Side-chain swaps in a minibinder against a Comamonas four-helix bundle protein

The target was a four-helix bundle protein from Comamonas, possibly one domain of a longer chain. Its site ran along a helical surface that mixed hydrophobic side chains with small polar and charged ones.

Target sequence: MALTTDLDIYKQASGLLSLAIDVQAQIPRAFRASMGCRIADECVELLVLIGRANAARTGPARAAHIDALLERLEVARFLLRAAHDHKQRLISTSLWTRSIAISDSISKQAHGWLKSARQRP

Starting binder, with 92 residues and three helices: SLEEEEEEIDKQFDKALAALDREFAKMYAEIEYAEEEEAEEAEAELSIESALAKYKALKEYNKKDAKIMKKYGFEVEEDYDDEAFEFLEELQ

The two are predicted to dock like this:
């Protein structure tokens, strides 16, 4: 079993967490509790789910954690898009573009991992 | 006032993030990049540690904001679950 922290998908998700903290620093105070903190918490959940998927002992258990990971990733994507598309442009286009690249990498890796997990008992 | 106290913790948070950026920048500068693979792994490890340290700072900010909000009579949600963060720290 590889260490979770050595997995590229974990490294990518930690990068998304770091980006979410940068979003917190950019947004107006009125949105920090609702939008900024929510994005960061979703990113932490991604890391937890990757850790649980790595530690899972069966393919079905691993697949369940990866399915949850993909669902939470879509929530994080939605929140980041909403922050960027907001009339007040809560995050910069630079941060938005970086978030797309990172989340796409996570998604691709998660789908490959899910396929592998479903092939095992 | 509520606004003054919130502005103060906002400044403290911004300063905390800037201090973390400087601290980790020193750690990145101390990494010898003799081999590409070794340097990439060391940089990735520091990047993970940086993200978790910043998240901890964010949670401390949220705790302070919750205390200020309670002081001025506002309802706030209860404590955040530290279990997820502790799980991640064990992985390090």
């Amino acid at each position: 079993m590889a260490l979770t922290t050595d997995l590229d998908i974990y490294k990518q998700a930690s990068g998304l967490l770091s980006l979410a903290i940068d979003v917190q620093a950019q947004i107006p105070r009125a949105f920090r509790a609702s939008m900024g903190c929510r994005i960061a918490d979703e990113c932490v959940e991604l890391l937890v789910l990757i850790g649980r998927a790595n530690a899972a002992r069966t393919g079905p258990a691993r697949a369940a954690h990866i399915d949850a990971l993909l669902e939470r990733l879509e929530v994080a994507r939605f929140l980041l898009r909403a922050a960027h598309d907001h009339k007040q442009r809560l995050i910069s286009t630079s941060l938005w573009t970086r978030s797309i690249a990172i989340s796409d990498s996570i998604s691709k890796q998660a789908h490959g991992w899910l396929k592998s997990a479903r092939q095992r008992p | 006032s509520l606004e003054e106290e919130e502005e103060e913790i906002d400044k403290q948070f911004d300063k905390a993030l800037a201090a973390l950026d400087r601290e980790f920048a020193k750690m990145y500068a101390e990494i010898e990049y003799a081999e590409e693979e070794e340097a990439e792994e060391a940089e990735a490890e520091l990047s993970i540690e940086s993200a978790l340290a910043k998240y901890k700072a964010l949670k401390e900010y949220n705790k302070k904001d919750a205390k200020i909000m309670k002081k001025y009579g506002f309802e706030v949600e209860e404590d955040y679950d530290d279990e997820a963060f502790e799980f991640l720290e064990e992985l390090q």

All structures and binding effects described here were computed, and none was measured. Each trial applied its swaps to the best design so far. Swapped residues always belong to the binder, and their partners across the interface belong to the target.

1. Glu41→Ala and Leu58→Phe changed helix 2, where Glu41 sat near the like-charged target Asp6 and Leu58 lay against target Ile21 and Gln24. The variant was predicted to bind more tightly, and both swaps were kept. Phe58 retained leucine's partners and also reached target Gly36, Cys37 and Ala40, while Ala41 made no lasting contact. Fuller packing by the ring, relief of charge repulsion, or both could account for the gain.

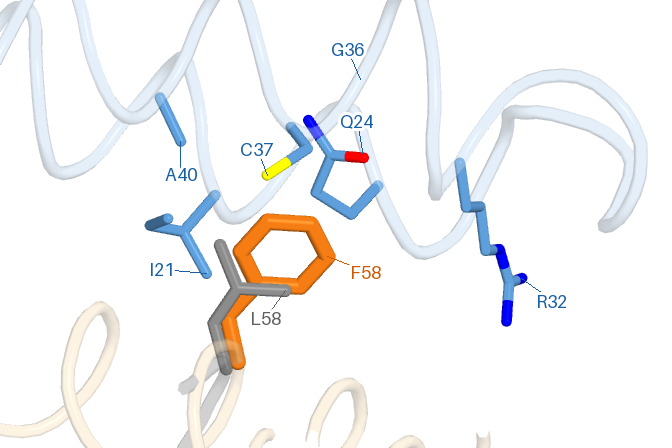
Leu58→Phe, with the old side chain in gray, the new one in orange, and target residues including Ile21, Gln24, Cys37 and Ala40 in blue. Throughout, dashed lines are the polar contacts of just the one model drawn; the discussion ignores those that don't recur across predictions.

2. Lys54→Arg came with Asn62→Glu. Lys54 had hydrogen-bonded to target Ser18, rested on Ile21 and formed a salt bridge with Asp22, while Asn62 only grazed target Cys37. Predicted binding was about the same, so neither swap was adopted. Arg54 preserved those interactions and added a hydrogen bond to the backbone of target Ser18, and Glu62 settled against Cys37. Either long, positive side chain seemed to suit position 54.

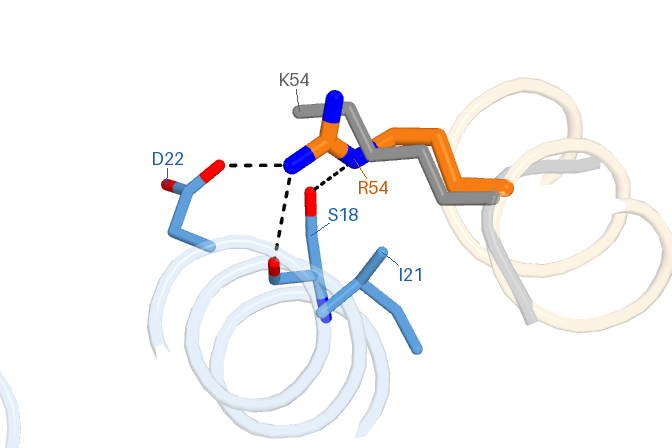
Lys54→Arg beside target Ser18, Ile21 and Asp22.

3. Glu7→Ile and Ala51→Thr replaced a glutamate that brushed target Arg29 and an alanine tucked against target Ser14, Leu17 and Ser18. The pair was computed to be unfavorable and was dropped. Ile7 had no stable partner, Thr51 lost target Ser14, and binder Lys54 lost its hydrogen bond and salt bridge. A branched side chain may have crowded the closely spaced helices.

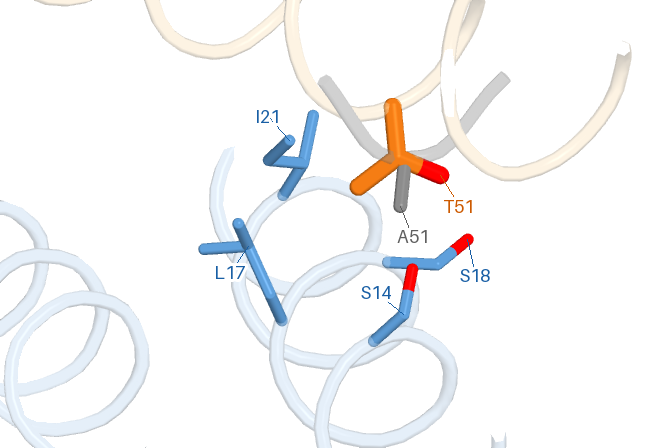
Ala51→Thr with target Ser14, Leu17, Ser18 and Ile21.

4. Glu6→Asp, Ala51→Val and Lys54→Asn were tried together. Glu6 had leaned on target Arg29, while Ala51 and Lys54 covered the target helix from Ser14 to Asp22. This design was expected to be a far weaker binder and was discarded. It could not be placed reliably on the target. Plausibly, valine crowded position 51, and the shorter, neutral asparagine could not replace lysine's salt bridge.

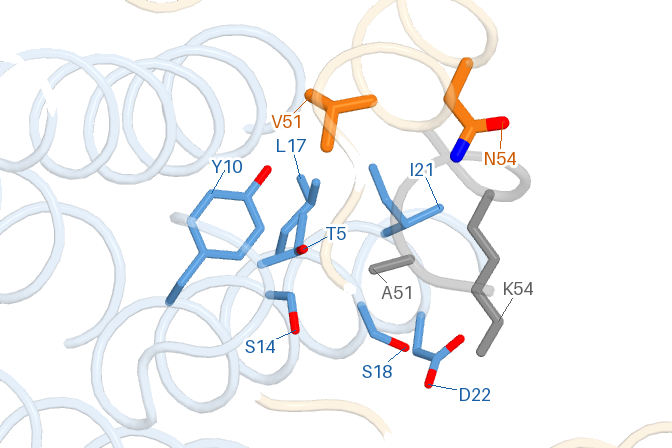
Lys54→Asn and Ala51→Val overlaid on the earlier pose, near target Ser14, Leu17, Ser18 and Asp22.

5. Ser47→Met lengthened a helix 2 residue that just reached target Ser14, and Tyr80→Lys changed a loop residue with no regular partner. The result was computed to be favorable and became the best design so far. Met47 lay across target Lys11, Ser14 and Gly15, while Lys80 stayed unengaged. Methionine may have filled the space over the side-chain-free glycine, though the swaps were not tested separately.

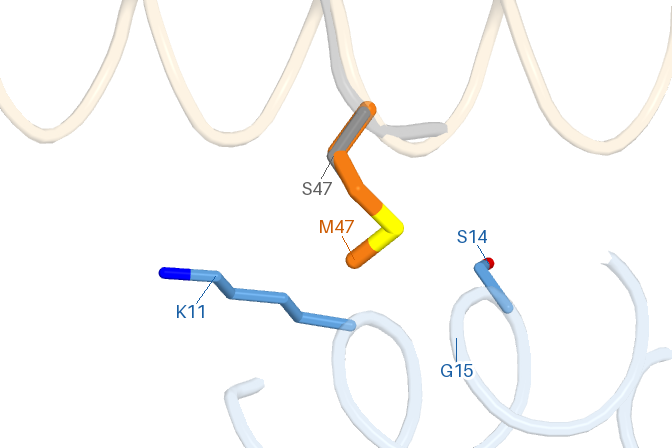
Ser47→Met with target Lys11, Ser14 and Gly15.

6. Tyr61→Asn and Phe87→Ile replaced two aromatic residues. Tyr61 had packed against and hydrogen-bonded to target Arg32, and Phe87, in helix 3, had covered target Val48 and Gly51. The variant was predicted to bind far more weakly and was set aside. With no dependable pose to inspect, lost ring packing was only a possible cause, and this trial could not say which ring mattered.

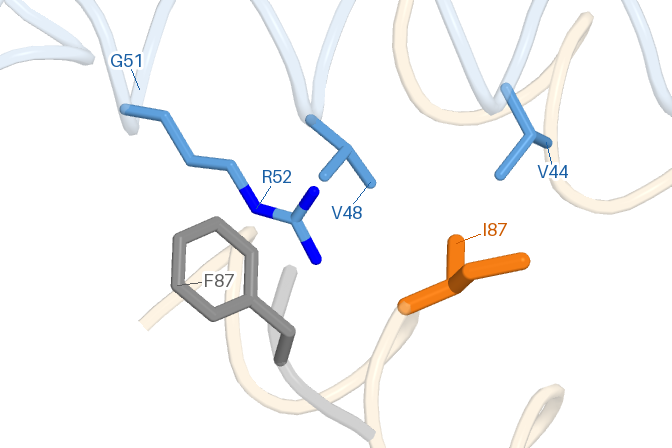
Phe87→Ile superimposed on the earlier pose, with target Val44, Val48, Gly51 and Arg52.

7. Asp14→Leu and Ala84→Leu altered positions in marginal contact, the first with target Ala25 and the second with target Val44 and Val48. Weaker binding was predicted, so neither was kept. Leu14 met target Ala25, but Leu84 found no consistent partner, and binder Leu88 lost target Tyr10 and Leu47. Extra bulk at position 84 may have unsettled helix 3.

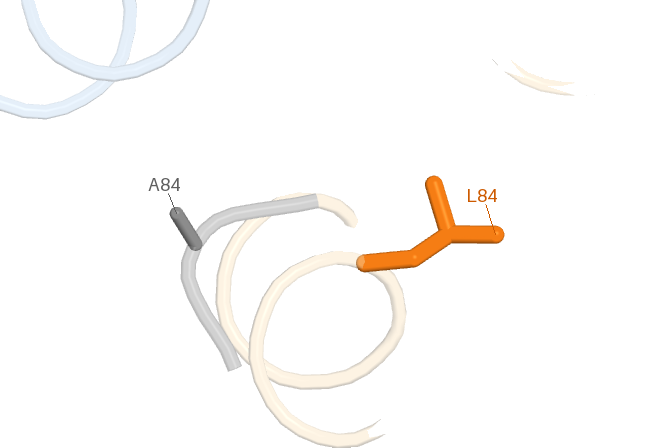
Ala84→Leu, with the old binder laid onto the new pose and no target residue near enough to draw.

8. Glu7→Gly accompanied Phe58→Met. Glu7 had skimmed target Arg29, whereas Phe58 by now spanned target Ile21, Gln24, Arg32, Gly36, Cys37 and Ala40. The combination was computed to be unfavorable and was rejected. Met58 missed target Arg32 and Gly36, and Gly7 made no lasting contact. The flexible chain probably filled this patch less well than a ring, and glycine may also have destabilized helix 1.

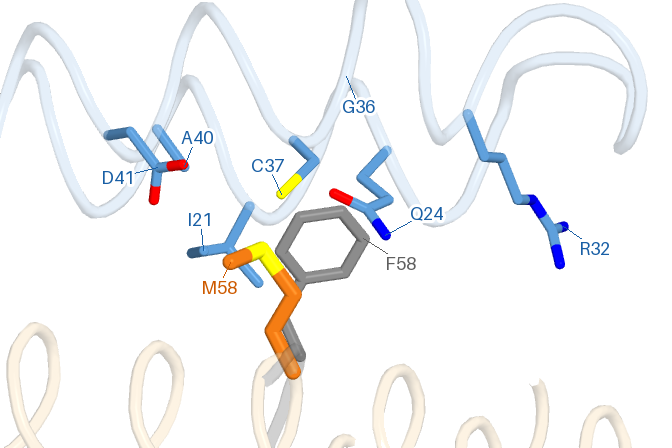
Phe58→Met among target residues including Ile21, Gln24, Arg32, Gly36 and Ala40.

9. Lys54→Glu reversed the charge facing target Asp22, and Tyr55→Phe removed a hydroxyl. Tyr55 had hydrogen-bonded to target Asp41 while nestling among Leu17, Ile21, Ala40 and Val44. Expected to be a much weaker binder, the variant was not retained. Its position on the target was uncertain. Repulsion between binder Glu54 and target Asp22 was a likely cause, although the missing hydroxyl could have contributed.

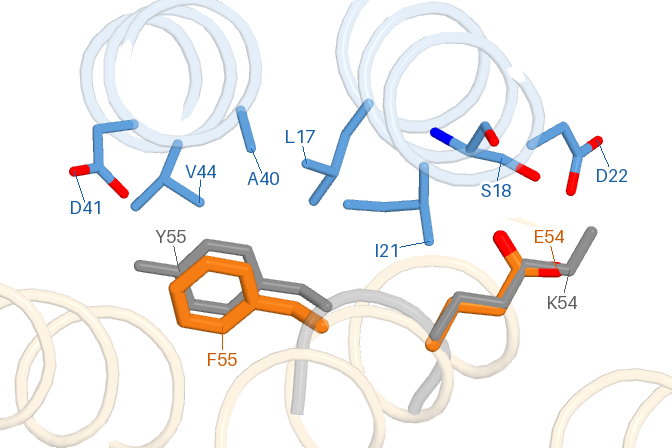
Tyr55→Phe and Lys54→Glu overlaid on the earlier pose, near target Ile21, Asp22, Asp41 and Val44.

10. Leu52→Ala was paired with Phe87→Ile. Leu52 had lightly touched target Leu17 and Leu47, and Phe87 lay over target Val48 and Gly51. Predicted binding fell sharply, leaving the best design so far unchanged. Ala52 had no stable contact, and Ile87 held target Val48 but not Gly51. A flat ring probably covered the exposed glycine better, though trimming Leu52 might also have loosened the binder's core.

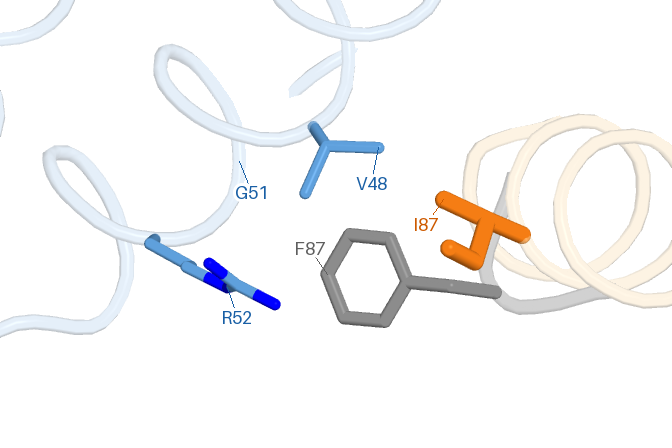
Phe87→Ile with target Val48, Gly51 and Arg52.

11. Leu17→Met changed a helix 1 residue resting on target Ile21, and Ala51→Gly removed the methyl facing target Ser14, Leu17 and Ser18. These swaps were computed to be strongly unfavorable and were dropped. Met17 still met target Ile21, but Gly51 scarcely reached the surface. Together with the threonine and valine results, this suggested that alanine fitted the gap best, with glycine perhaps weakening the helix too.

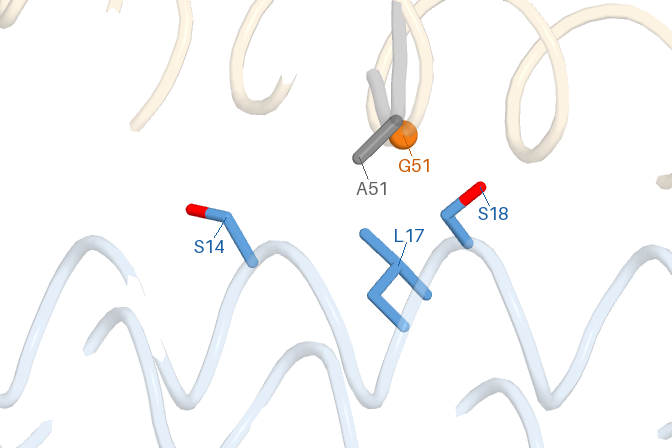
Ala51→Gly opposite target Ser14, Leu17 and Ser18.

12. Glu6→Phe, Asp81→Ser and Ala84→Leu came next. Glu6 had formed a salt bridge with target Arg29, Asp81 had no regular partner, and Ala84 grazed target Val44 and Val48. The variant was predicted to bind much more weakly and was discarded. Phe6 rested on target Arg29, Ser81 brushed Asp41 and Leu84 met Val44, but binder Met47 lost target Ser14 and Gly15. Accommodating leucine may have shifted the binder at the expense of distant packing.

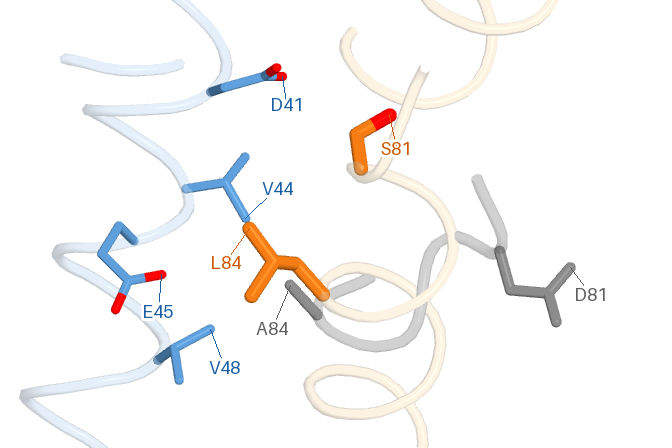
Ala84→Leu and Asp81→Ser with target Asp41, Val44, Glu45 and Val48.

13. Ala84→Val and Phe87→Tyr both enlarged helix 3 residues, one at the edge of target Val44 and Val48, the other covering Val48 and Gly51. The design was expected to be a weaker binder and was not kept. Tyr87 preserved the ring's contacts and hydrogen-bonded to the backbone of target Arg52, while Val84 remained marginal and binder Leu88 lost target Tyr10. The new bond apparently did not repay the cost of added bulk or of taking a hydroxyl out of water.

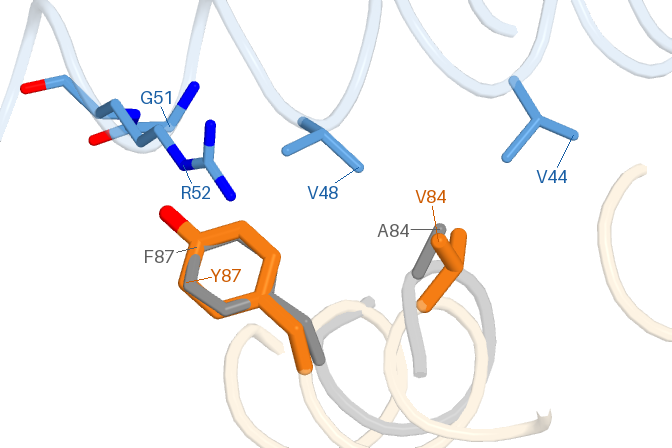
Phe87→Tyr and Ala84→Val beside target Val44, Val48, Gly51 and Arg52.

14. Ala44→Tyr and Leu91→Arg changed one end of the interface, where Ala44 touched target Lys11 and Leu91 lay against target Thr4 and Tyr10. The pair was computed to be highly unfavorable and was rejected. No trustworthy arrangement of the complex emerged. Tyrosine may have been too large, or arginine's charge poorly suited to leucine's place against an aromatic ring.

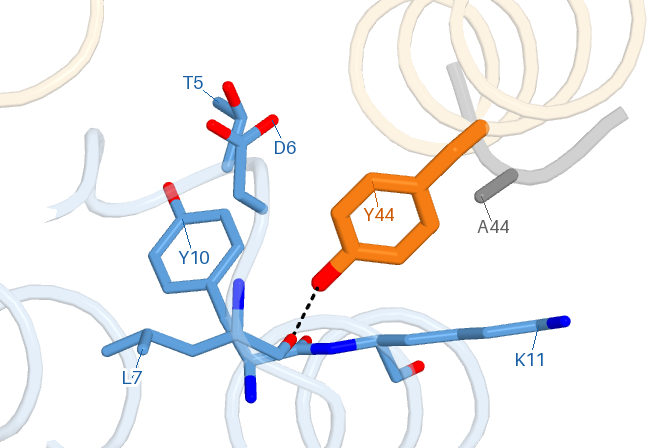
Ala44→Tyr superimposed on the earlier pose, with target Thr5, Asp6, Leu7, Tyr10 and Lys11.

15. Glu6→Phe was combined with Ala39→Arg and Lys59→Ile. Glu6 and Lys59 had formed salt bridges with target Arg29 and Asp41 respectively, while Ala39 had no lasting contact. Tighter binding was predicted, and all three swaps were carried forward. Phe6 lay against target Arg29, which gained a hydrogen bond with binder Tyr61 and a salt bridge with binder Asp65. Neither Arg39 nor Ile59 engaged the target consistently. The rearrangement around the arginine may have helped, but those same polar contacts had appeared in trials 8 and 10, so they could not explain the gain alone.

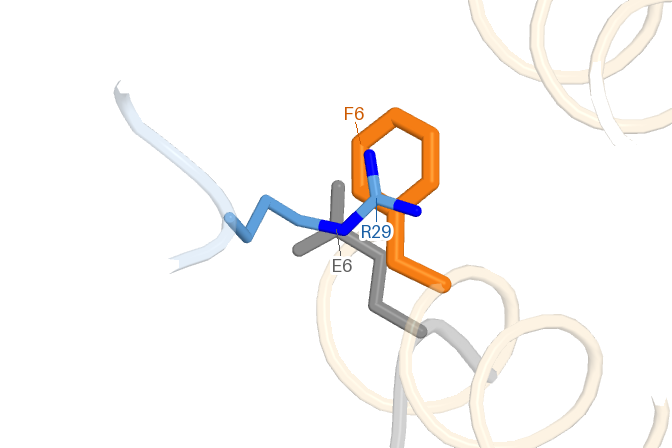
Glu6→Phe next to target Arg29.

16. Asn62→Gln and Ala84→Leu extended two residues with only glancing contacts, Asn62 with target Gln24 and Cys37, and Ala84 with target Val44. The result was expected to be a far weaker binder and was set aside. Gln62 hardly reached target Cys37, and although Leu84 pressed on target Val44, binder Leu88 lost target Val48. Crowding at position 84 again seemed likely.

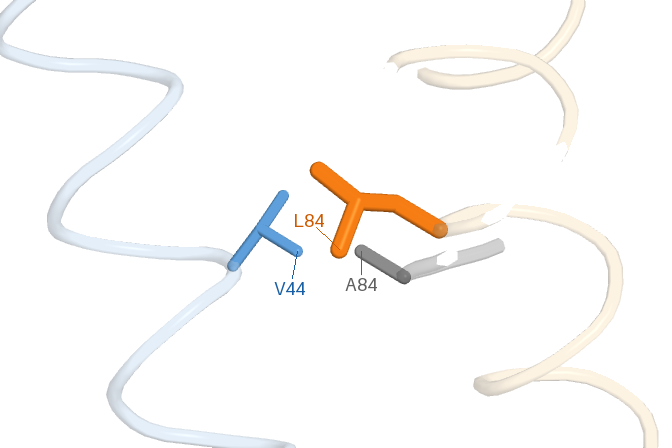
Ala84→Leu next to target Val44.

17. Lys70→Arg in helix 2 and Glu89→Leu in helix 3 replaced residues with no steady partner on the target. Computed binding was essentially unchanged, and the best design so far stood. Neither new side chain joined the interface, which probably explained the neutral result.

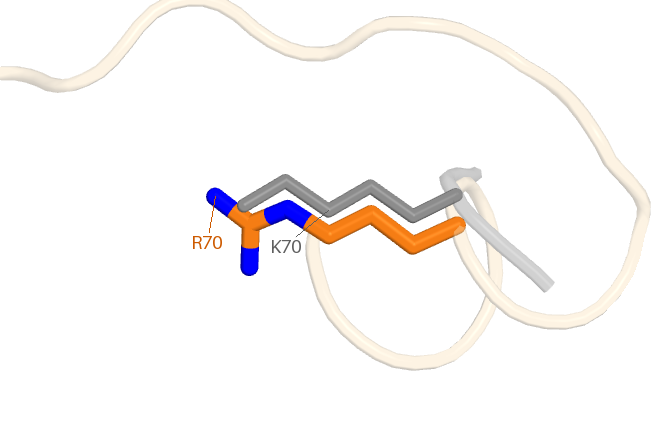
Lys70→Arg, with no target residue close enough to show.

18. Ala18→Lys changed a helix 1 residue outside the interface, and Tyr61→Ser replaced one that hydrogen-bonded to target Arg29 and Arg32. The variant was predicted to bind more tightly, and both swaps were kept. Neither new residue made a stable contact, although binder Phe13 gained target Ile21. The contacts did not clearly explain the improvement, but Tyr61 was evidently dispensable in this setting.

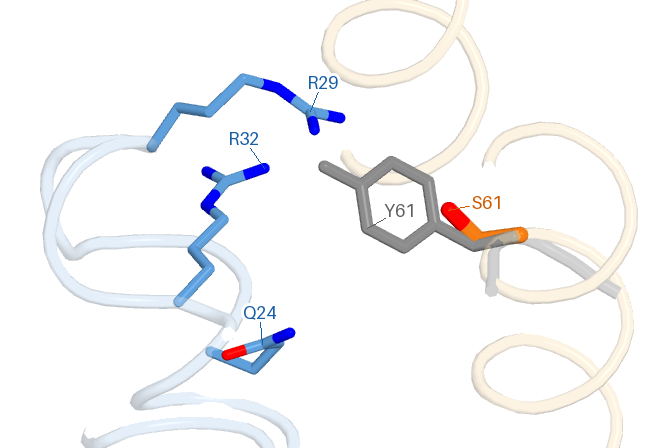
Tyr61→Ser with target Gln24, Arg29 and Arg32.

The design from trial 18 was the best overall, with a confidently modelled interface and far stronger predicted binding than the start. It carried Glu6→Phe, Ala18→Lys, Ala39→Arg, Glu41→Ala, Ser47→Met, Leu58→Phe, Lys59→Ile, Tyr61→Ser and Tyr80→Lys.

Final sequence: SLEEEFEEIDKQFDKALKALDREFAKMYAEIEYAEEEEREAAEAELMIESALAKYKAFIESNKKDAKIMKKYGFEVEEDKDDEAFEFLEELQ

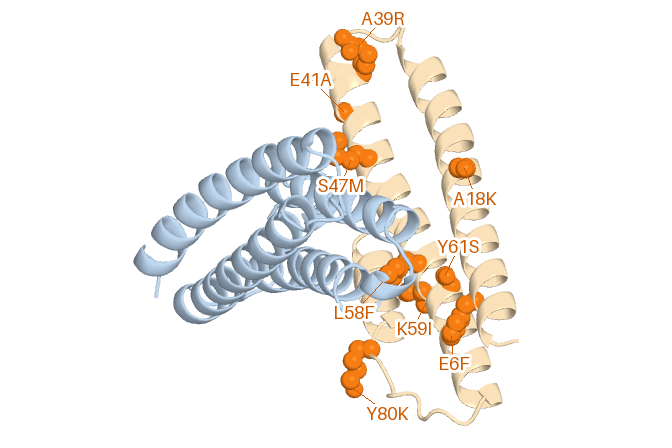
The final complex, with the target in pale blue, the binder in pale orange, and side chains that differ from the start as orange spheres.

Because swaps always came in groups, the preferences at single positions remain inferences. The predictions favored an interface centered on binder helix 2, with methionine at 47 over target Lys11 and Gly15, a small alanine at 51, and lysine or arginine at 54 facing target Asp22. Beside these, aromatic Tyr55 and Phe58 covered the hydrophobic patch around target Leu17, Ile21, Ala40 and Val44.

On helix 3, they favored phenylalanine at 87 over target Val48 and Gly51, supported by binder Leu88 and Leu91, with position 84 left as alanine. On helix 1, Phe13 and Leu17 met target Ile21 and Phe6 rested on target Arg29. Binder Asp10 and Asp65 supplied negative charge for that arginine, with Asp10 also pairing with target Arg32.

The predictions went against designs that enlarged position 84, resized 51, lost the positive charge at 54, removed the ring at 58 or 87, or combined bulk at 44 with charge at 91. Close fit appeared to matter more than simply adding hydrogen bonds or salt bridges.